The binder covers a patch of a Chryseobacterium alpha/beta hydrolase where a short helical stretch lies beside an exposed strand, with loops at the margins. It is a nanobody of 114 residues, numbered sequentially along the chain and not by an antibody scheme. Nothing here is measured: the structures and all effects on binding are predictions.

Target sequence: MKKQIDSLMKKGIKAGNITVVGTSQGGYIAQYVSYYEKNPQLKFVFIGATFKDDSPEKDKNFRLYGRILSITEKSDDGHVPLSQEQRFIRSDIKEFKEIELNTGLNHGFLFKALNDWIIPAKDWASRN

Starting nanobody: QVQLQESGGGLVQAGGSLRLSCAASGSSFSPGYMGWYRQAPGKQREFVAISREEKTLYAGSVKGRFTISRDNAKNTVYLQMNSLEPEDTAVYYCNVEVKKTDYWGQGTQVTVSA

Co-folded model of the target and the binder:
Amino acid sequence: MKKQIDSLMKKGIKAGNITVVGTSQGGYIAQYVSYYEKNPQLKFVFIGATFKDDSPEKDKNFRLYGRILSITEKSDDGHVPLSQEQRFIRSDIKEFKEIELNTGLNHGFLFKALNDWIIPAKDWASRN
Amino acid sequence: QVQLQESGGGLVQAGGSLRLSCAASGSSFSPGYMGWYRQAPGKQREFVAISREEKTLYAGSVKGRFTISRDNAKNTVYLQMNSLEPEDTAVYYCNVEVKKTDYWGQGTQVTVSA
Repeated sequence: MKKQIDSLMKKGIKAGNITVVGTSQGGYIAQYVSYYEKNPQLKFVFIGATFKDDSPEKDKNFRLYGRILSITEKSDDGHVPLSQEQRFIRSDIKEFKEIELNTGLNHGFLFKALNDWIIPAKDWASRN
Repeated sequence: QVQLQESGGGLVQAGGSLRLSCAASGSSFSPGYMGWYRQAPGKQREFVAISREEKTLYAGSVKGRFTISRDNAKNTVYLQMNSLEPEDTAVYYCNVEVKKTDYWGQGTQVTVSA
């Protein structure tokens, strides 16, 4: 993922026109991309991502960077809001938005093309 | 069992200010994070601000206009809201973590008229 983003920027694509979207385990990977790129103009959408049981807390220097939309589902017991993660609160994020859904679909909300997460993700990708 | 009570909501004209308070009561405790979320009619609940260990995080839409603070002696969190816009109209919810459990207030209405 990081090499692909670096390649796009080498080709002249502006960081602000790149949006990395990750769901569940892909959201965990996308958070590491945010950390390793350290680029405040890159946009990220984390959907159903969590640090509860798979936390990178062992890396005390872990920080999130860029312009981040976090989308969580209240009924998804295995996942917590990103804003409530202790090490995340220490991050210096350029722009942050977090939305809590209440679909009742547990982790399964990711398996349906719901406007509840599609529309916010599209809006975030379109931001200047 | 922790109980949360928000106060300080109301009607205000655009450009005005409000200060929200949320007092936590119940058993003896030391809160982890204390924060604010909001939900406008027909929209999803969204993050506003959170405080933990003298660090704060704000949603981009309120950064520079809103200030979260806390009084740990009173177990109270505040949200100072300046330069209010009609888009800030929502029910504002207090959210507090105690012993790894999150608690939510009943909500306080904030209405910003043009």

In the starting complex, the binder's framework residues R45, F47 and G60 make backbone hydrogen bonds with target strand residues E100, E98 and F96, respectively. On the helical side, binder Y33, Y37 and N95 all hydrogen-bond to target Q84, while CDR2 lies over target Q86, F88 and I89. Each candidate is made from, and compared with, the best design so far, which I call the parent sequence.

The likely effect of R52->P is that binding gets much weaker. In CDR2, the arginine rests against target Q86 and I89, whereas the proline candidate finds no reliable binding position. Proline both shortens the side chain and constrains the backbone, and either could be responsible.

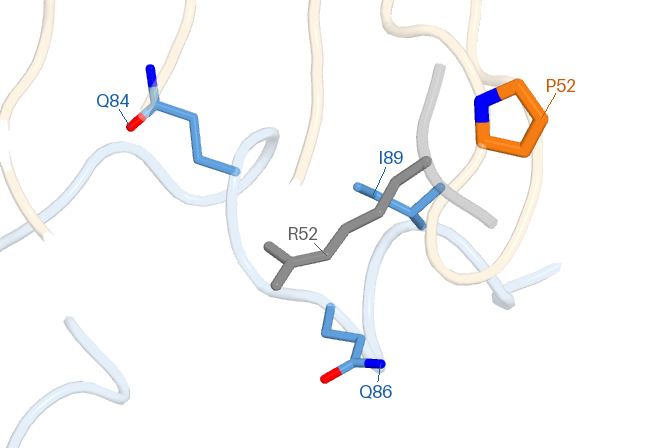
R52->P overlaid on the parent's pose, with the old side chain gray, the new one orange, and target Q84, Q86 and I89 blue. Only one of the repeated predictions is pictured each time, with dashes for its possible hydrogen bonds; some don't hold up in repeat predictions, and the text doesn't count them.

R52->F + K55->H appears to impair predicted binding severely. Binder K55 only grazes target I89, so R52 has more contact to lose. Two flexible cations become rings that may fit the helix poorly, but with no dependable model of the complex I cannot separate their effects.

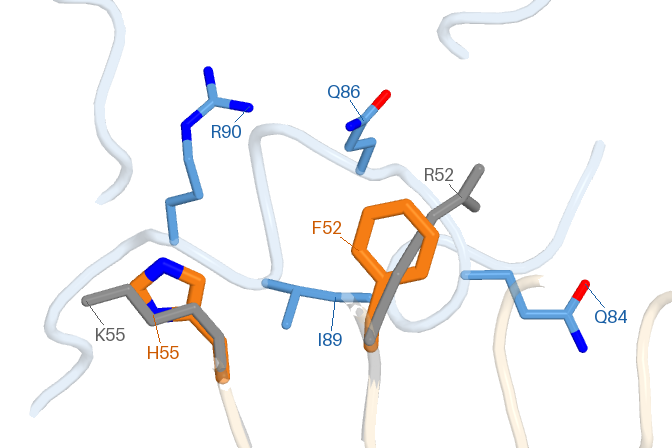
R52->F + K55->H overlaid on the parent's pose, beside target Q84, Q86, I89 and R90.

Swapping in A59->H is expected to leave a far weaker binder. The alanine just brushes target F96, and the candidate cannot be placed with confidence. An imidazole here might crowd the backbone hydrogen bond made by neighbouring binder G60.

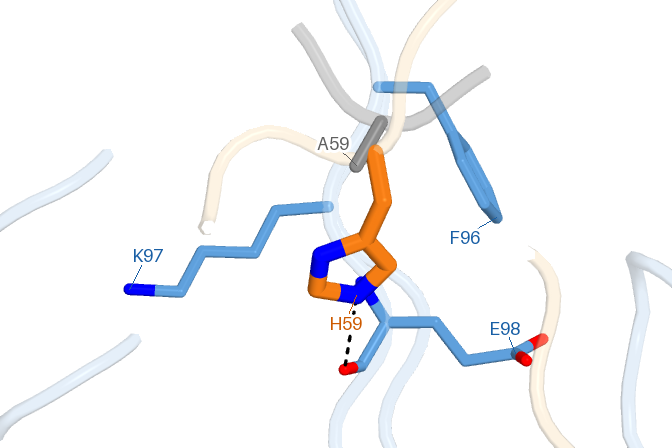
A59->H beside target F96, K97 and E98.

The modelled interaction of the Y33->E + N95->S candidate loses a great deal of strength against the parent sequence. These CDR1 and CDR3 residues both originally hydrogen-bond to target Q84, and the tyrosine also lies against it. No settled complex emerges, plausibly because the glutamine loses an aromatic wall and two well-placed partners at once.

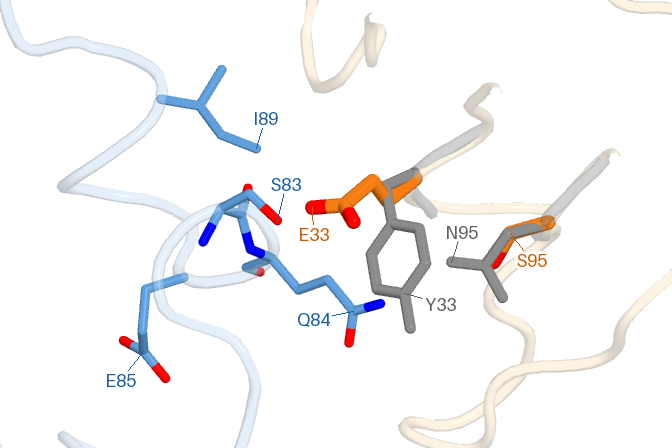
Y33->E + N95->S overlaid on the parent's pose, near target S83, Q84, E85 and I89.

With L57->V, the predicted effect is much weaker binding. This CDR2 leucine sits against target F88 and F96. Valine is also hydrophobic, but shorter and branched closer to the backbone, so it may not reach those rings; the candidate's placement is too uncertain to tell.

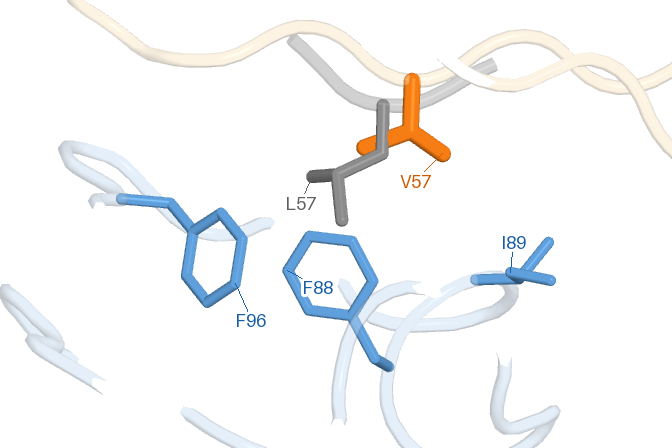
L57->V with target F88, I89 and F96.

R52->K + T56->A appears to damage computed binding badly and yields no trustworthy arrangement. Lysine keeps the charge but lacks the flat guanidinium of the arginine that lies along target Q86 and I89. Binder T56 has no consistent target contact, although it could help shape the loop.

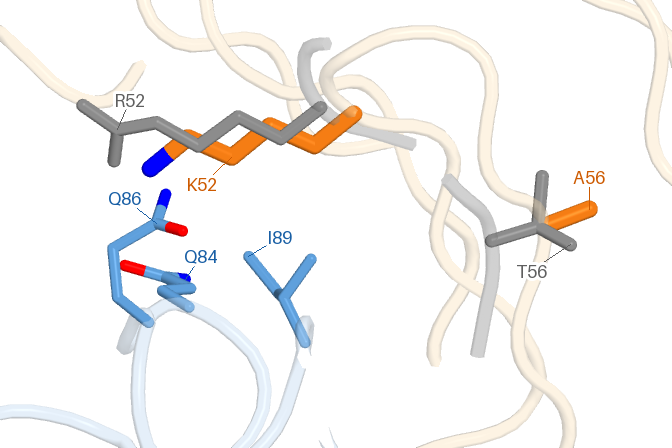
R52->K + T56->A with target Q84, Q86 and I89.

Introducing Y33->F + K55->R is predicted to give a stronger binder. Binder F33 still leans on target Q84 but gives up the hydrogen bond, while R55 lies against target I89 and R90, well beyond the lysine's glancing touch. Binder R52 also gains a hydrogen bond to the target Q84 backbone. The longer arginine is a tempting explanation, though neither replacement is tested alone. This candidate becomes the parent sequence.

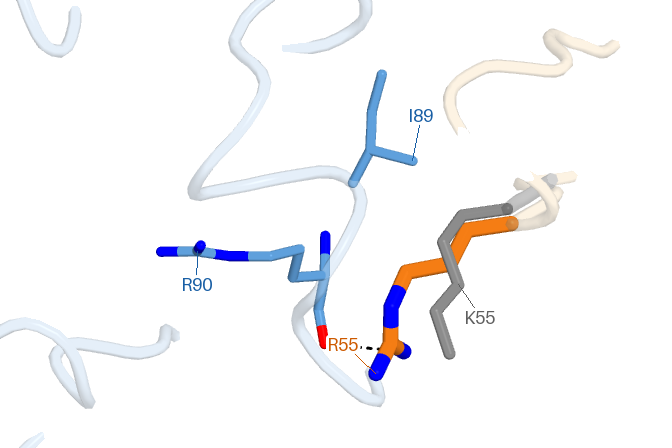
K55->R beside target I89 and R90.

The interaction computed for R52->K + E53->S is far weaker than the parent's. Binder K52 retains the backbone bond to target Q84 and the contact with I89, but no longer rests on Q86. Serine meanwhile loses the glutamate's hydrogen bond to that same target glutamine, which suggests that holding Q86 matters.

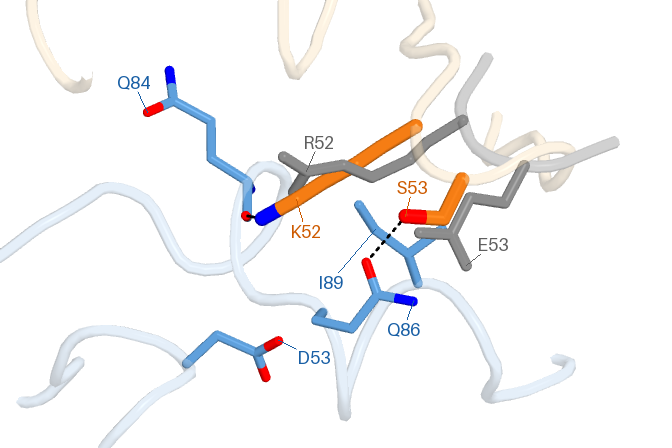
R52->K + E53->S with target D53, Q84, Q86 and I89.

The expected result of E53->M + N95->R is a large drop in binding. Methionine makes no lasting contact in place of the bond to target Q86. Binder R95 hydrogen-bonds to the target Q84 backbone and reaches I89, but the nanobody sits differently, perhaps because arginine does not fit the asparagine's space.

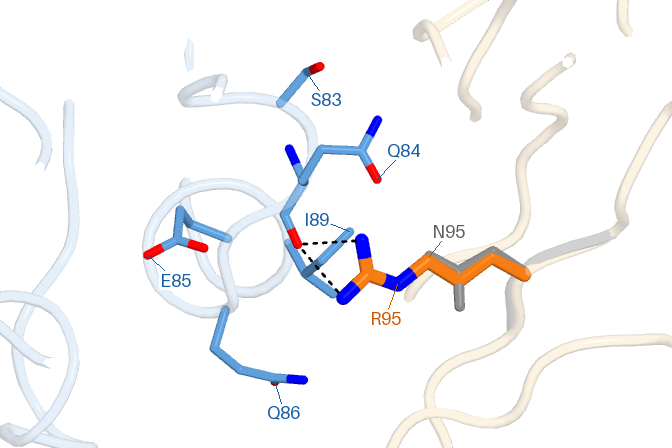
N95->R, with the parent overlaid on the new pose, near target S83, Q84, E85, Q86 and I89.

R52->P + Y58->I appears to weaken modelled binding sharply, leaving no credible pose. Binder Y58 only skims target F96, whereas R52 supplies both packing and a hydrogen bond on the helix. Given its earlier result alone, the proline is probably enough to explain this.

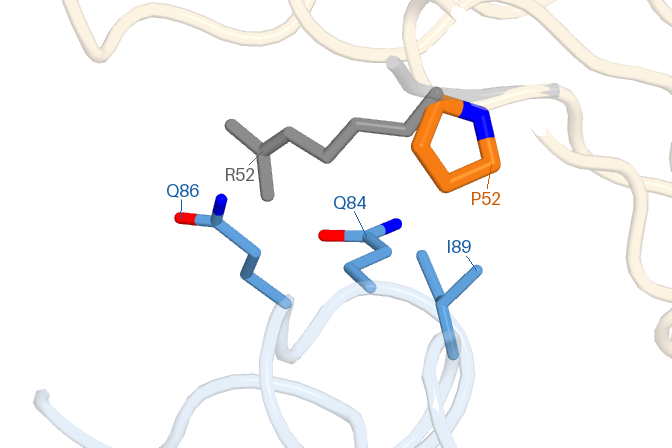
R52->P overlaid on the parent's pose, beside target Q84, Q86 and I89.

Swapping in R52->K + L57->W is predicted to leave a much poorer binder. In this parent, L57 nestles among target S83, F88 and F96, where an indole may be too bulky. The complex is unresolved, however, and the loss of binder R52 confounds that reading.

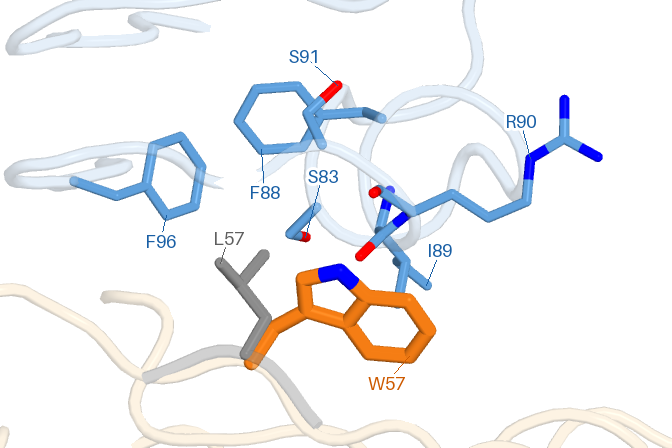
L57->W overlaid on the parent's pose, among target residues including S83, F88, I89 and F96.

The E53->G + L57->Y candidate loses much of the parent's predicted strength and has no well-defined pose. Glycine removes the side chain that bonds to target Q86 and may loosen CDR2, while tyrosine brings a rigid ring and a hydroxyl to a largely nonpolar site. Either could be costly.

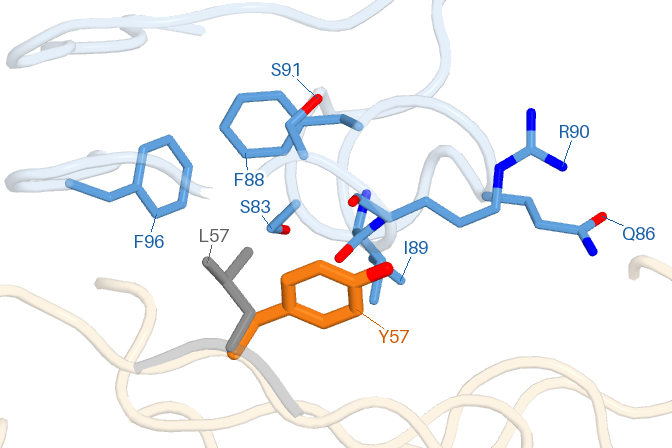
L57->Y overlaid on the parent's pose, near target residues including S83, F88, I89 and F96.

The likely effect of E53->F alone is far weaker computed binding. A phenyl ring cannot accept the hydrogen bond that the carboxylate takes from target Q86. No convincing complex forms, consistent with a need for that polar partner.

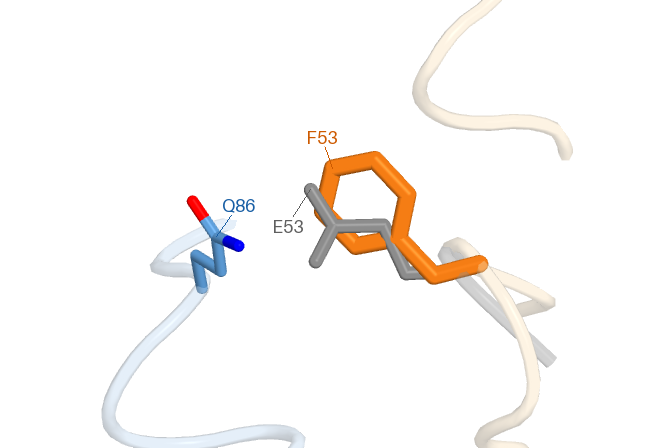
E53->F overlaid on the parent's pose, beside target Q86.

E53->N + R55->E appears to cut predicted binding steeply. Asparagine can hydrogen-bond but may fall short of target Q86, and glutamate shortens and reverses the charge of the side chain lying on target I89 and R90. One might expect it to pair with that arginine, but no reliable structure supports the idea.

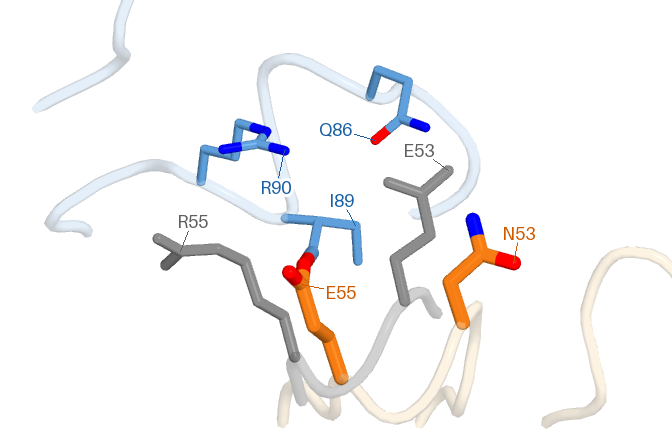
E53->N + R55->E with target Q86, I89 and R90.

Putting in L57->M is expected to make a stronger binder. The methionine keeps target F88 and trades S83 and F96 for I89 and I93. Its neighbours adjust: binder F47 and I50 both gain target F88, while F47 gives up packing against E98 and I50 leaves Q84 and I89. I infer that a flexible, unbranched chain suits this hydrophobic cluster better than branched or aromatic ones. The replacement is carried into the parent sequence.

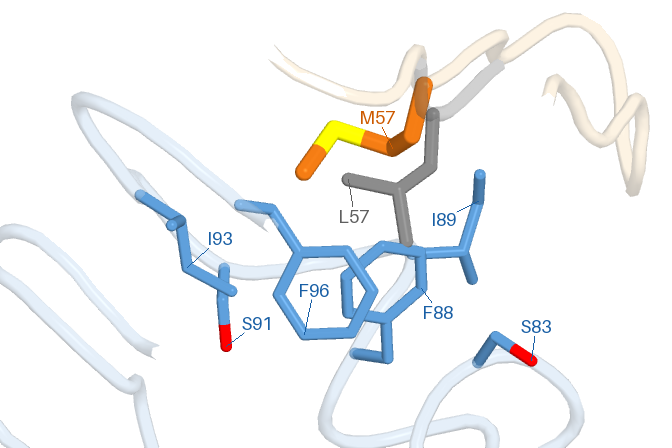
L57->M with target S83, F88, I89, S91, I93 and F96.

On this parent, the modelled interaction of the E53->F candidate loses strength heavily. The partner for target Q86 is again removed and the binder cannot be placed reliably, so M57 evidently does not compensate.

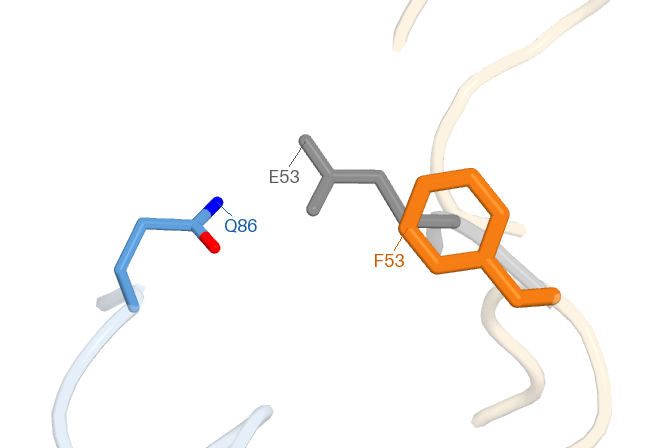
E53->F beside target Q86.

The predicted consequence of F33->S + R55->W is much weaker binding, with no clear docking position. Serine removes the ring beside target Q84. Tryptophan replaces an arginine that, in this parent, both lies on target I89 and hydrogen-bonds to its backbone, a dual role that a stiff indole may not manage.

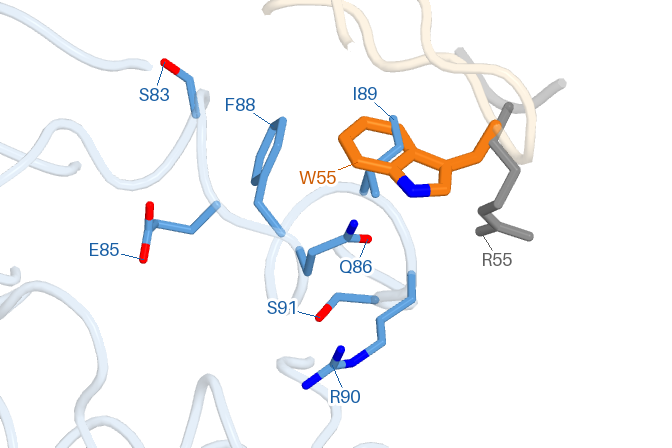
R55->W overlaid on the parent's pose, near target residues including Q86, F88, I89 and R90.

F33->Y + D102->A appears to improve computed binding. The restored tyrosine regains its hydrogen bond to target Q84 and keeps the packing. In CDR3, binder D102 only brushes that glutamine, and alanine makes no regular contact. The hydroxyl, the removal of a nearby charge, or both may help, and both replacements are kept.

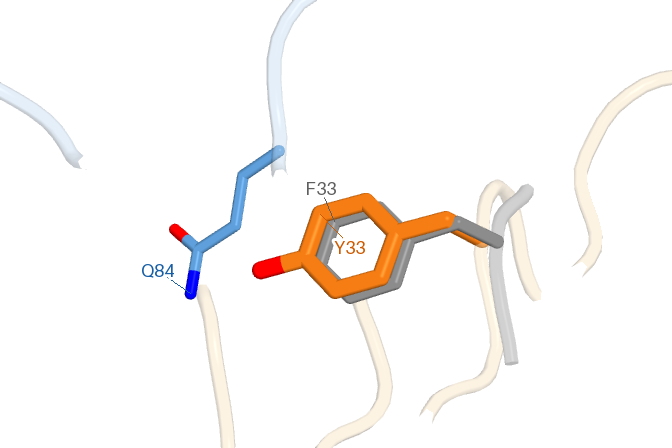
F33->Y beside target Q84.

That candidate is the best overall and is predicted to bind far better than the starting nanobody, with a confidently modelled interface. Since binder position 33 has returned to tyrosine, the net change is K55->R + L57->M + D102->A.

Final nanobody: QVQLQESGGGLVQAGGSLRLSCAASGSSFSPGYMGWYRQAPGKQREFVAISREERTMYAGSVKGRFTISRDNAKNTVYLQMNSLEPEDTAVYYCNVEVKKTAYWGQGTQVTVSA

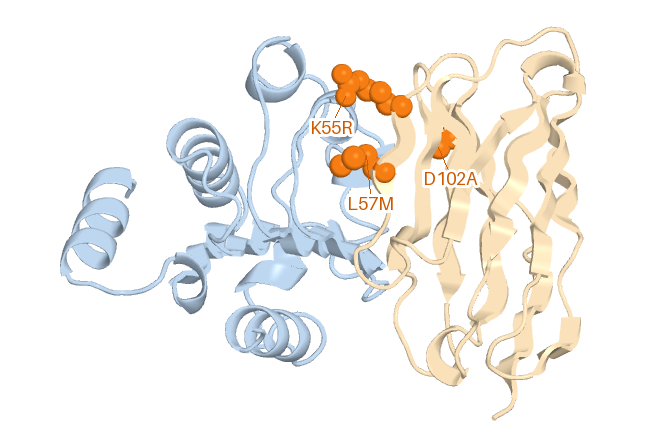
The whole final complex, with the target pale blue, the binder pale orange, and side chains that differ from the start as orange spheres.

For this target, the predictions favor a binder that pairs with the exposed strand and encloses the helical glutamines. Binder R45, F47 and G60 supply the backbone pairing, and R45 adds a salt bridge to target E100, although none of the three is varied here. Around target Q84, the favored arrangement has an aromatic ring at binder position 33 and a compact hydrogen-bonding asparagine at 95, with alanine at 102 in the best design.

In the binder's CDR2, the predictions favor arginine at 52 along the helix, glutamate at 53 for target Q86, arginine at 55 over target I89, and methionine at 57 against target F88, I89 and I93. Single replacements argue against proline at binder position 52, phenylalanine at 53, valine at 57 and histidine at 59. Paired replacements also caution, less directly, against lysine or phenylalanine at 52, other neutral residues at 53, rings or an acid at 55, large aromatics at 57, and losing the ring at 33.